The site addressed here, on the probable GTP-binding protein EngB from bacteria, poses a problem of mixed chemistry. Its helices expose a methionine, a tryptophan and an alanine among glutamates, arginines and a lysine, so a binder has to cover nonpolar surface while accommodating charges of both signs. The structures and effects on binding described here are a prediction model's presumably reasonable guesses, and none has been measured.

The target sequence: MTPFAAEFVRGVVAFDQLPEARLPEIAVSGRSNVGKSSLLNVLFGRKQLARVSQRPGKTREINFFRVADRFHLVDLPGYGYAKVPLEMRRRWMKLMERYLESREQLAGIVQLVDLRHGPSKQDVEMLEWLQASGRPALLVATKSDKLKRGASAKMLAEIRRGWPQFPVVPFSAVTRDGRREVERWIEERAGEWGPGAGQ

The starting design, an 88-residue minibinder: RLDRYFRYFLRYLRRGNLDFAALFLRFFFRRYVRETGGDEDAFVAFFYRFLRRRLGRRRARDALRRARDHLREWGDRDLARAAERALR

This is the structural model for those sequences.
């Protein structure tokens, strides 16, 4: 299994700063500390690529990674920080709404939830938003190695029951379980995007 | 399908989550425009009818007023003005 051959392109904070390239985009979303950086680095096969593109205290950028000139992986800002000013959260929501509604390149969204806890209140808000947007989405239940097999299966079943409209993949950055399924979904969504689909 | 956005709007409004309530109101509006070709005023009249059916006249007016205030605060000027016109 070959990692995505990826390079960092840029970080942006506004819709008009998004890359002009006509490549499909797969966005990655999740609460802060859900393991989004770990997932991205497993996909890239490089331990620090996503971390280098993120600076401490700067969680509001959208970071673009180009994968072998085939598509972008788009690292969205984490949500759910307890001490974010209301105005900053609203700016994030406005950017996100415009991205979900208007971005022609957006081919799908990988939404992370922590398998140990299931979707938090903020995760439920995001999932309802994604459902309303009509964009293709994959749920990735992270940190599956932190539960015993029976507890993991039970929590996974609960998530699937609550969100039958979304495929769900358990994932562990430690064991690499779920990696192939996530990669396959990303490549399928990006490959199905065509010049006419986004225009 | 049809009334899912309306139910989300009410749920988030009752929870005091103004930003998500307005978000789902905008989804409802966009679907309405796509299906009918109507504008903000036509939508608000339609939406207010839903409110009256679910809440009765008095509570529907209060909910519409709260929606107007939330849309205004968020910066949804056109929908907020349409809601204001429907209230008077």
């Amino acid at each position: 299994m070959t990692p995505f051959a990826a390079e960092f392109v840029r970080g942006v904070v506004a819709f008009d700063q998004l890359p002009e390239a006509r490549l499909p985009e797969i966005a990655v979303s999740g609460r802060s500390n859900v393991g989004k950086s770990s997932l991205l680095n497993v996909l890239f096969g490089r331990k620090q690529l996503a971390r280098v593109s993120q600076r401490p205290g700067k969680t509001r950028e959208i970071n673009f990674f180009r994968v072998a000139d085939r598509f972008h992986l788009v690292d969205l800002p984490g949500y759910g920080y307890a001490k974010v000013p209301l105005e900053m959260r609203r700016r994030w929501m406005k950017l996100m709404e415009r991205y979900l509604e208007s971005r022609e390149q957006l081919a799908g969204i990988v939404q992370l939830v922590d398998l140990r806890h299931g979707p938090s209140k903020q995760d439920v808000e995001m999932l309802e938003w994604l459902q309303a947007s009509g964009r293709p989405a994959l749920l990735v239940a992270t940190k599956s190695d932190k539960l015993k097999r029976g507890a993991s299966a039970k929590m996974l079943a609960e998530i699937r029951r609550g969100w039958p409209q979304f495929p769900v993949v358990p994932f562990s950055a430690v064991t690499r379980d779920g990696r192939r399924e996530v990669e396959r979904w990303i490549e399928e969504r990006a490959g199905e995007w065509g010049p006419g689909a986004g225009q | 399908r049809l009334d899912r956005y309306f139910r989300y709007f009410l749920r988030y409004l009752r929870r005091g989550n103004l930003d998500f309530a307005a978000l789902f109101l905008r989804f409802f509006f966009r679907r309405y425009v796509r299906e009918t070709g109507g504008d903000e005023d036509a939508f608000v009249a339609f939406f207010y009818r839903f409110l009256r059916r679910r809440l009765g006249r008095r509570r529907a007016r209060d909910a519409l007023r709260r929606a107007r205030d939330h849309l205004r605060e968020w910066g949804d000027r056109d929908l907020a003005r349409a809601a204001e016109r429907a209230l008077r």

Binder helix 2 lays F20, L23, F24 and F27 across target M93, W129 and A132. Binder Y8, R11, Y12 and N17 meet target E125 and E128, while binder R26 and R30 face target E97 and E101. Binder D19 and E73 pair with target R90, and W74, on binder helix 4, lies alongside. This design is the first incumbent, and each candidate is built from the incumbent and compared with it.

R4→Q/D19→E/F24→Q/R30→L is a much poorer predicted binder. In the incumbent, F24 rests against target E128 and A132, and R30 forms salt bridges with target E97 and E101. Glutamine makes the first position polar and leucine uncharges the second. Either could matter, but the candidate has no reliable placement on the target from which to judge.

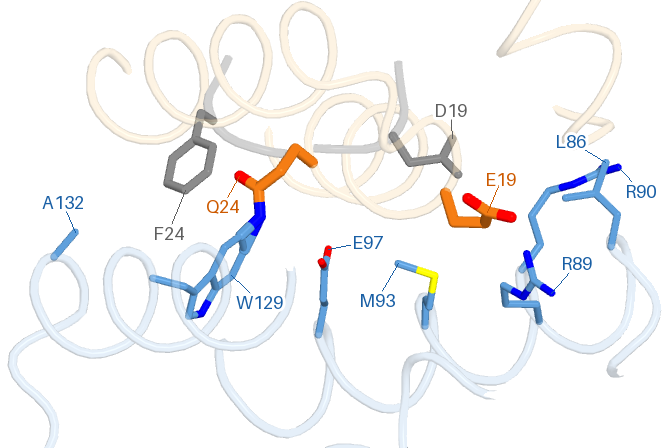
Binder D19→E and F24→Q near target R90, M93, W129 and A132, with old side chains gray, new ones orange and target residues blue. In every panel, a dashed line is a polar contact in that particular model; the text counts only contacts that most of the models share.

The calculation strongly disfavors Y12→E/L23→F/R26→F/W74→H. Binder Y12 hydrogen bonds to target E128, so a glutamate there would face its own charge, and R26→F gives up the salt bridge to target E97. Histidine also offers less surface than binder W74 spreads over target R90, M93 and K94. These are inferences from the old contacts, since the new arrangement is uncertain.

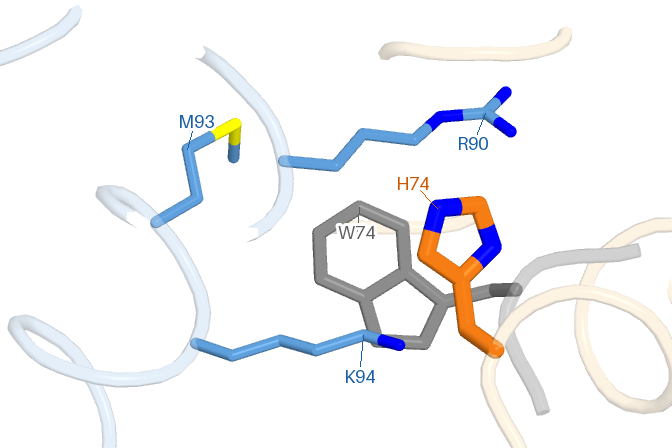
Binder W74→H, overlaid on the incumbent's pose, beside target R90, M93 and K94.

Y8→A/Y12→A/N17→F/E73→K is computed to be highly unfavorable, and no convincing complex emerges. The alanines remove the rings lying against target E125 and E128, and phenylalanine cannot reproduce a side-chain hydrogen bond from the binder's loop to E125. On helix 4, a lysine replaces an acidic partner of target R90, plausibly turning attraction into repulsion.

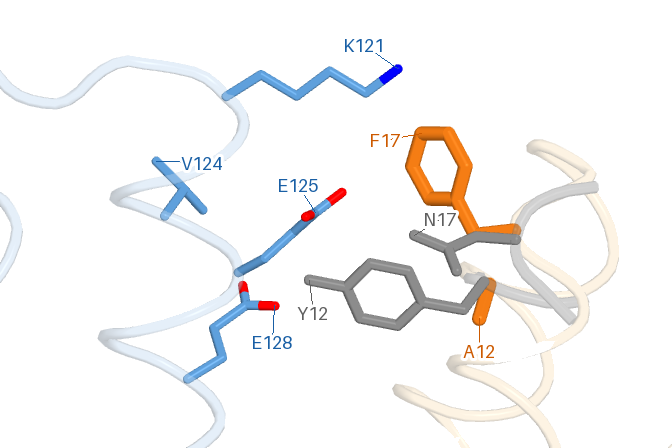
Binder N17→F and Y12→A, superimposed on the incumbent's pose, with target K121, V124, E125 and E128.

D19→L/L23→N/E73→D/W74→L is predicted to destabilize the complex severely. Binder L23 normally sits against target E97 and W129, where asparagine would bring a polar amide to an aromatic surface. Around target R90, one binder acid disappears, another shortens and the tryptophan shrinks. With the docking unresolved, the loss cannot be assigned to any one mutation.

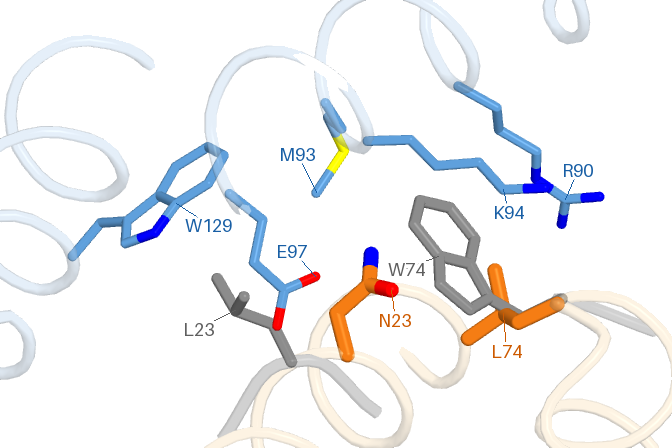
Binder L23→N and W74→L, laid onto the incumbent's pose, among target M93, K94, E97 and W129.

The double mutation R11→A/F27→Y also gives a far poorer predicted binder. Alanine removes the salt bridge from helix 1 to target E128. Binder F27 nestles among target E101, W129, A132 and S133, where an added hydroxyl may lack room or a partner. The model does not settle on a binding geometry, so both explanations remain open.

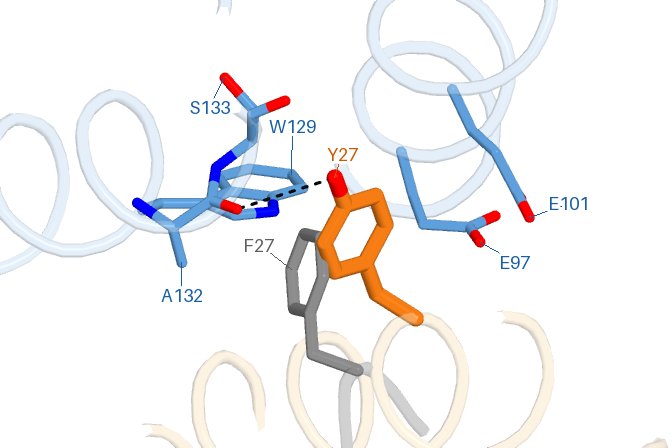
Binder F27→Y with target E101, W129, A132 and S133.

F24→G/R30→H is heavily disfavored by the calculation and cannot be placed with confidence. Glycine deletes the ring covering target E128 and A132, and it tends to loosen a helix as well. Histidine, shorter than arginine and mostly neutral, is probably a weak substitute opposite target E97 and E101.

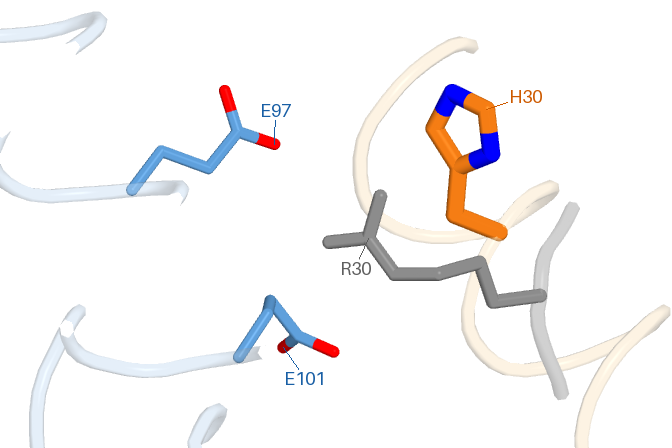
Binder R30→H, set onto the incumbent's pose, opposite target E97 and E101.

With Y8→H/L23→R/F24→L/F27→Y, the computed effect is very unfavorable. Binder L23, F24 and F27 form much of the nonpolar face over target W129 and A132, and all change at once, along with Y8 beside target E128. Arginine could in principle reach target E97, but it might also bury a charge. No dependable structure shows which happens.

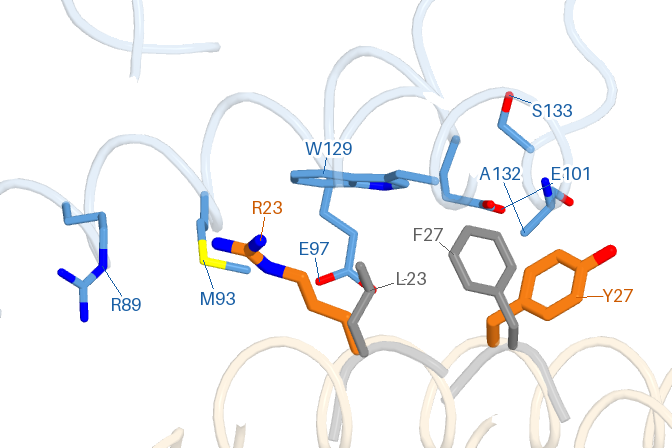
Binder F27→Y and L23→R, overlaid on the incumbent's pose, near target M93, E97, W129 and A132.

R4→N/Y8→A/F20→K/L23→F is predicted to destabilize the complex greatly, leaving its geometry undefined. Binder R4 only grazes target Q131, whereas F20 lies centrally against target M93, E125 and W129. Lysine might suit the glutamate but is a poor match for the nonpolar neighbors. The lost ring at binder position 8 and added bulk at 23 may contribute.

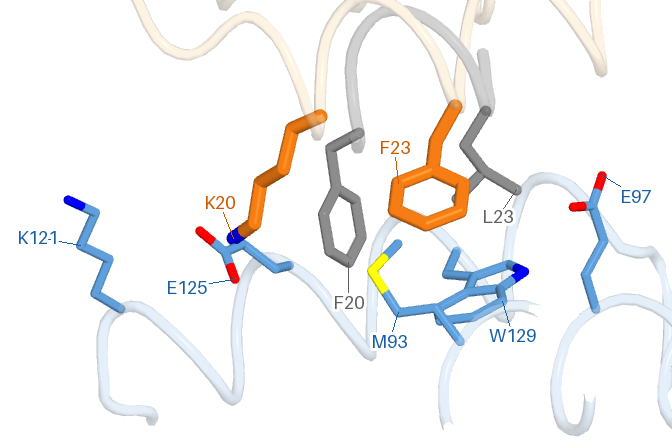
Binder F20→K and L23→F, superimposed on the incumbent's pose, with target M93, E97, E125 and W129.

The candidate R4→K/Y8→D/F20→W/F24→Y is a much poorer predicted binder. Aspartate puts a negative charge where binder Y8 leans on target E128, and the enlarged aromatics on helix 2 may crowd the surface around target W129 and A132. Repulsion and crowding are both conjecture, as the modelled placement is unreliable.

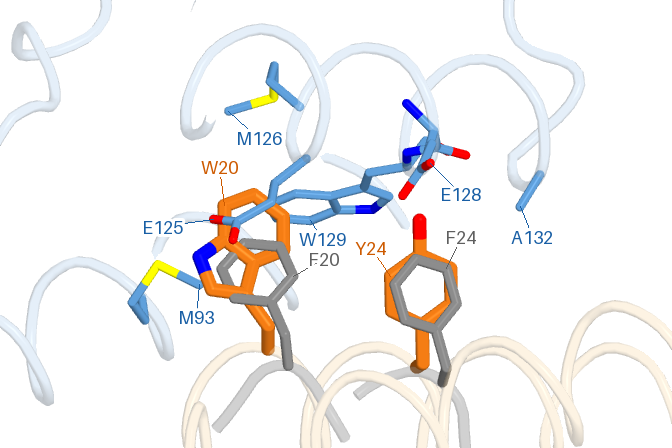
Binder F20→W and F24→Y beside target M93, E125, E128, W129 and A132.

R4→E/L23→F/A67→L/W74→R is strongly disfavored by the calculation, again without a trustworthy complex. Binder A67 has no persistent contact with the target, so leucine there might act through the binder's own packing. W74→R is easier to rationalize, since it trades a broad ring for a positive charge next to target R90 and K94, though its effect is not isolated.

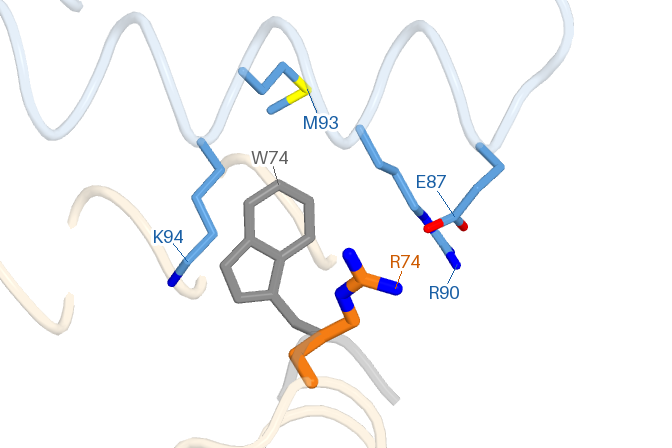
Binder W74→R near target E87, R90, M93 and K94.

R4→E/Y12→F/D19→E/L23→M is computed to be very unfavorable. Apart from the charge reversal at binder position 4, these are mild substitutions. Phenylalanine lacks the hydroxyl available to target E128, glutamate lengthens a partner of target R90, and methionine adds flexibility against target W129. No clear binding mode results, and the old contacts do not readily explain so large a loss.

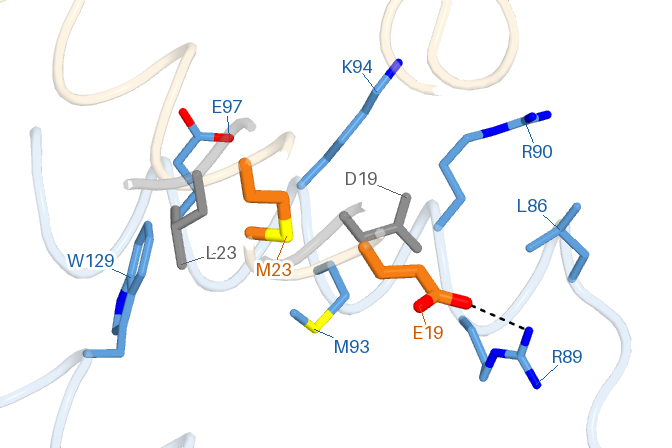
Binder D19→E and L23→M with target R89, R90, M93, E97 and W129.

For R11→K/D19→Y, the prediction is a large destabilization of the complex. Binder K11 preserves the salt bridge with target E128. Binder Y19 lies against target M93 and hydrogen bonds to its backbone, but gives up the aspartate's packing and charge pairing with target R90. Reduced engagement of R90 may be the cost, although the shorter lysine could share responsibility.

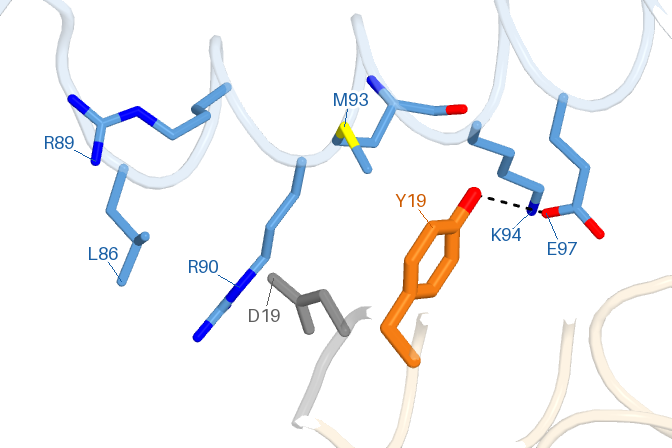
Binder D19→Y among target L86, R89, R90 and M93.

Y8→L/F20→M is a better predicted binder and becomes the incumbent. Binder L8 keeps the tyrosine's contact with target E128. Binder M20 stays against target E125 but, in this model, lacks the phenylalanine's contacts with target M93 and W129, so these contacts do not explain the gain. Smaller aliphatic side chains may let the helices settle more comfortably. In the new incumbent, binder R4 hydrogen bonds to target Q131, and binder D19 pairs with target R89 as well as R90.

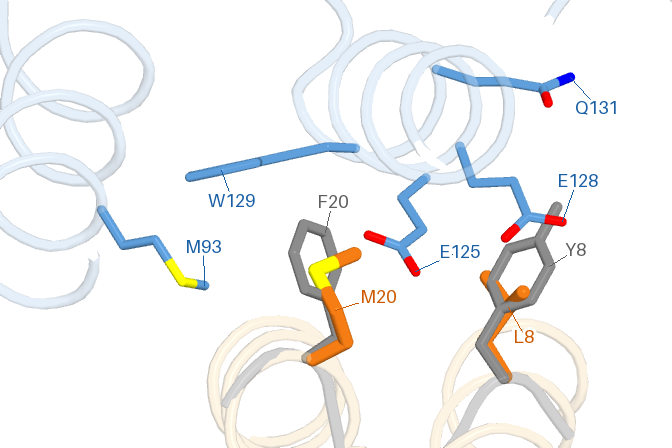
Binder F20→M and Y8→L beside target M93, E125, E128 and W129.

On that background, R4→E/L23→Q/H70→Y/E73→Y is computed to be highly unfavorable. Binder E4 retains a hydrogen bond to target Q131, while Q23 keeps target W129 but shifts from E97 to M93, bonding to its backbone. Binder Y70 finds no lasting partner, and Y73 exchanges the salt bridge to target R90 for a backbone hydrogen bond. Binder D19 loses R90 too, and F27 leaves target A132. New contacts with target L100 and S133 apparently cannot compensate for an arginine stripped of its acidic partners.

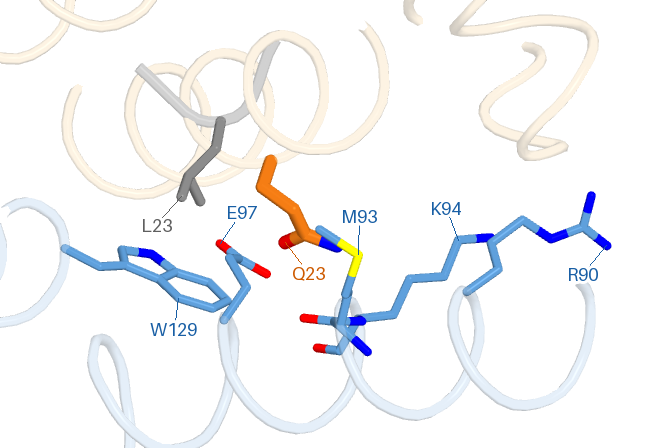
Binder L23→Q with target R90, M93, E97 and W129.

R4→E/F27→M yields a poorer predicted binder. Binder E4 touches target A132 instead of hydrogen bonding to Q131. Binder M27 keeps target W129 but turns from A132 and S133 toward E97 and E101. Although binder Y5 and R31 gain polar contacts with target E101, binder D19 lets go of target R90 and M93, suggesting that one end of the interface gains at the other's expense.

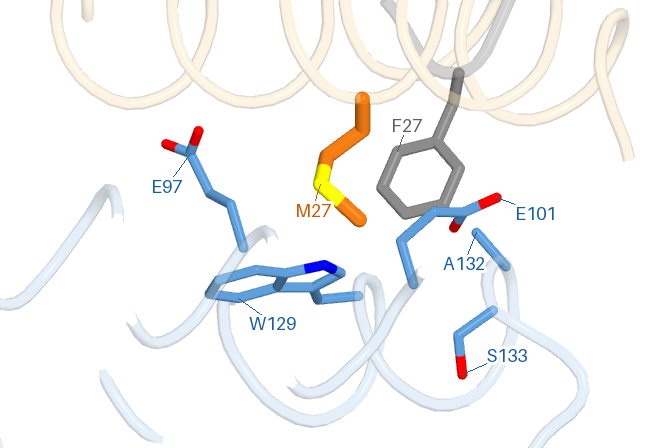
Binder F27→M near target E97, E101, W129, A132 and S133.

D19→L/R31→K/F50→Q/H70→E is favored by the calculation and replaces the incumbent. Binder L19 surrenders the salt bridges to target R89 and R90 but lies against both residues, along with target L86 and M93. Binder E70 forms a salt bridge with R90, which the histidine only brushed. Plausibly, helix 4 supplies the countercharge while leucine covers the nonpolar patch, including the arginine stems; D19→L appeared earlier in a disfavored candidate that lacked E70 and also altered L23, E73 and W74. Binder K31 and Q50 make no sustained target contact, and no mutation can be credited alone. There are possible costs: binder E73 now approaches the like charge of target E87, and binder R30 loses its packing against target E101. Binder W74 moves from target R90 to E97.

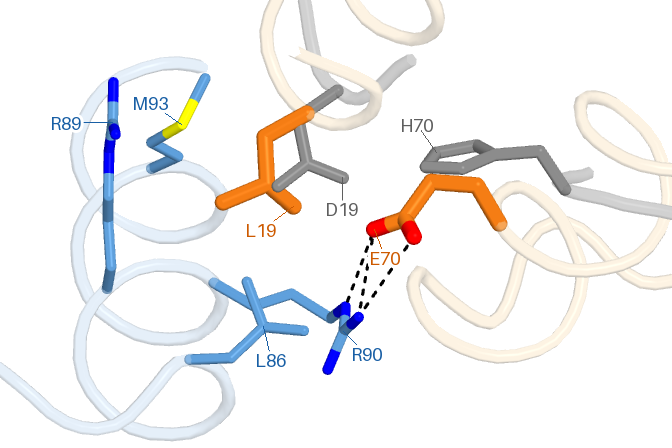
Binder D19→L and H70→E with target L86, R89, R90 and M93.

The best design overall carries Y8→L/D19→L/F20→M/R31→K/F50→Q/H70→E. It is a far better predicted binder than the start, and its interface is modelled with confidence.

Its sequence: RLDRYFRLFLRYLRRGNLLMAALFLRFFFRKYVRETGGDEDAFVAFFYRQLRRRLGRRRARDALRRARDELREWGDRDLARAAERALR

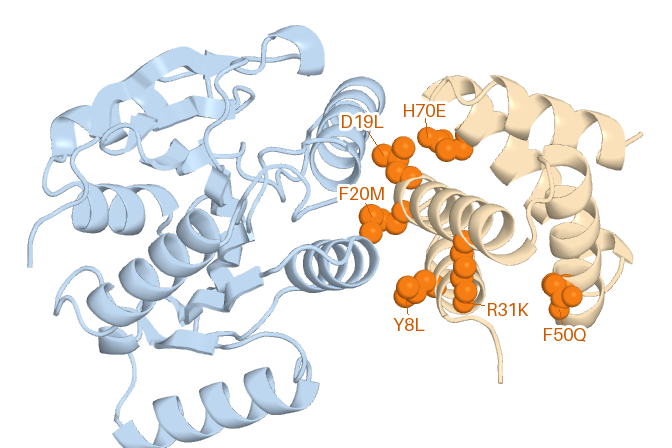
The whole final complex, with the target pale blue, the binder pale orange and side chains that differ from the start as orange spheres.

What the predictions favor against this target is a nonpolar stripe on binder helix 2, bordered by complementary charges. The stripe has leucine at 19 and 23, methionine at 20 and phenylalanine at 24 and 27, running from target L86 and M93 to W129 and A132. Binder Y5, L8 and W74 extend the packing. Around it, binder R11, Y12 and N17 offer charge and hydrogen bonds to target E125 and E128, binder R26 and R30 pair with target E97, and an acid, here binder E70, answers target R90.

The calculations disfavor candidates that put polar residues at binder positions 20, 23 or 24, replace F27 or W74, set acids opposite target E128, or withdraw acidic partners from target R90 without supplying another. Because every mutation came in combination, these are inferred preferences of the interface as a whole, and less certain for any single position.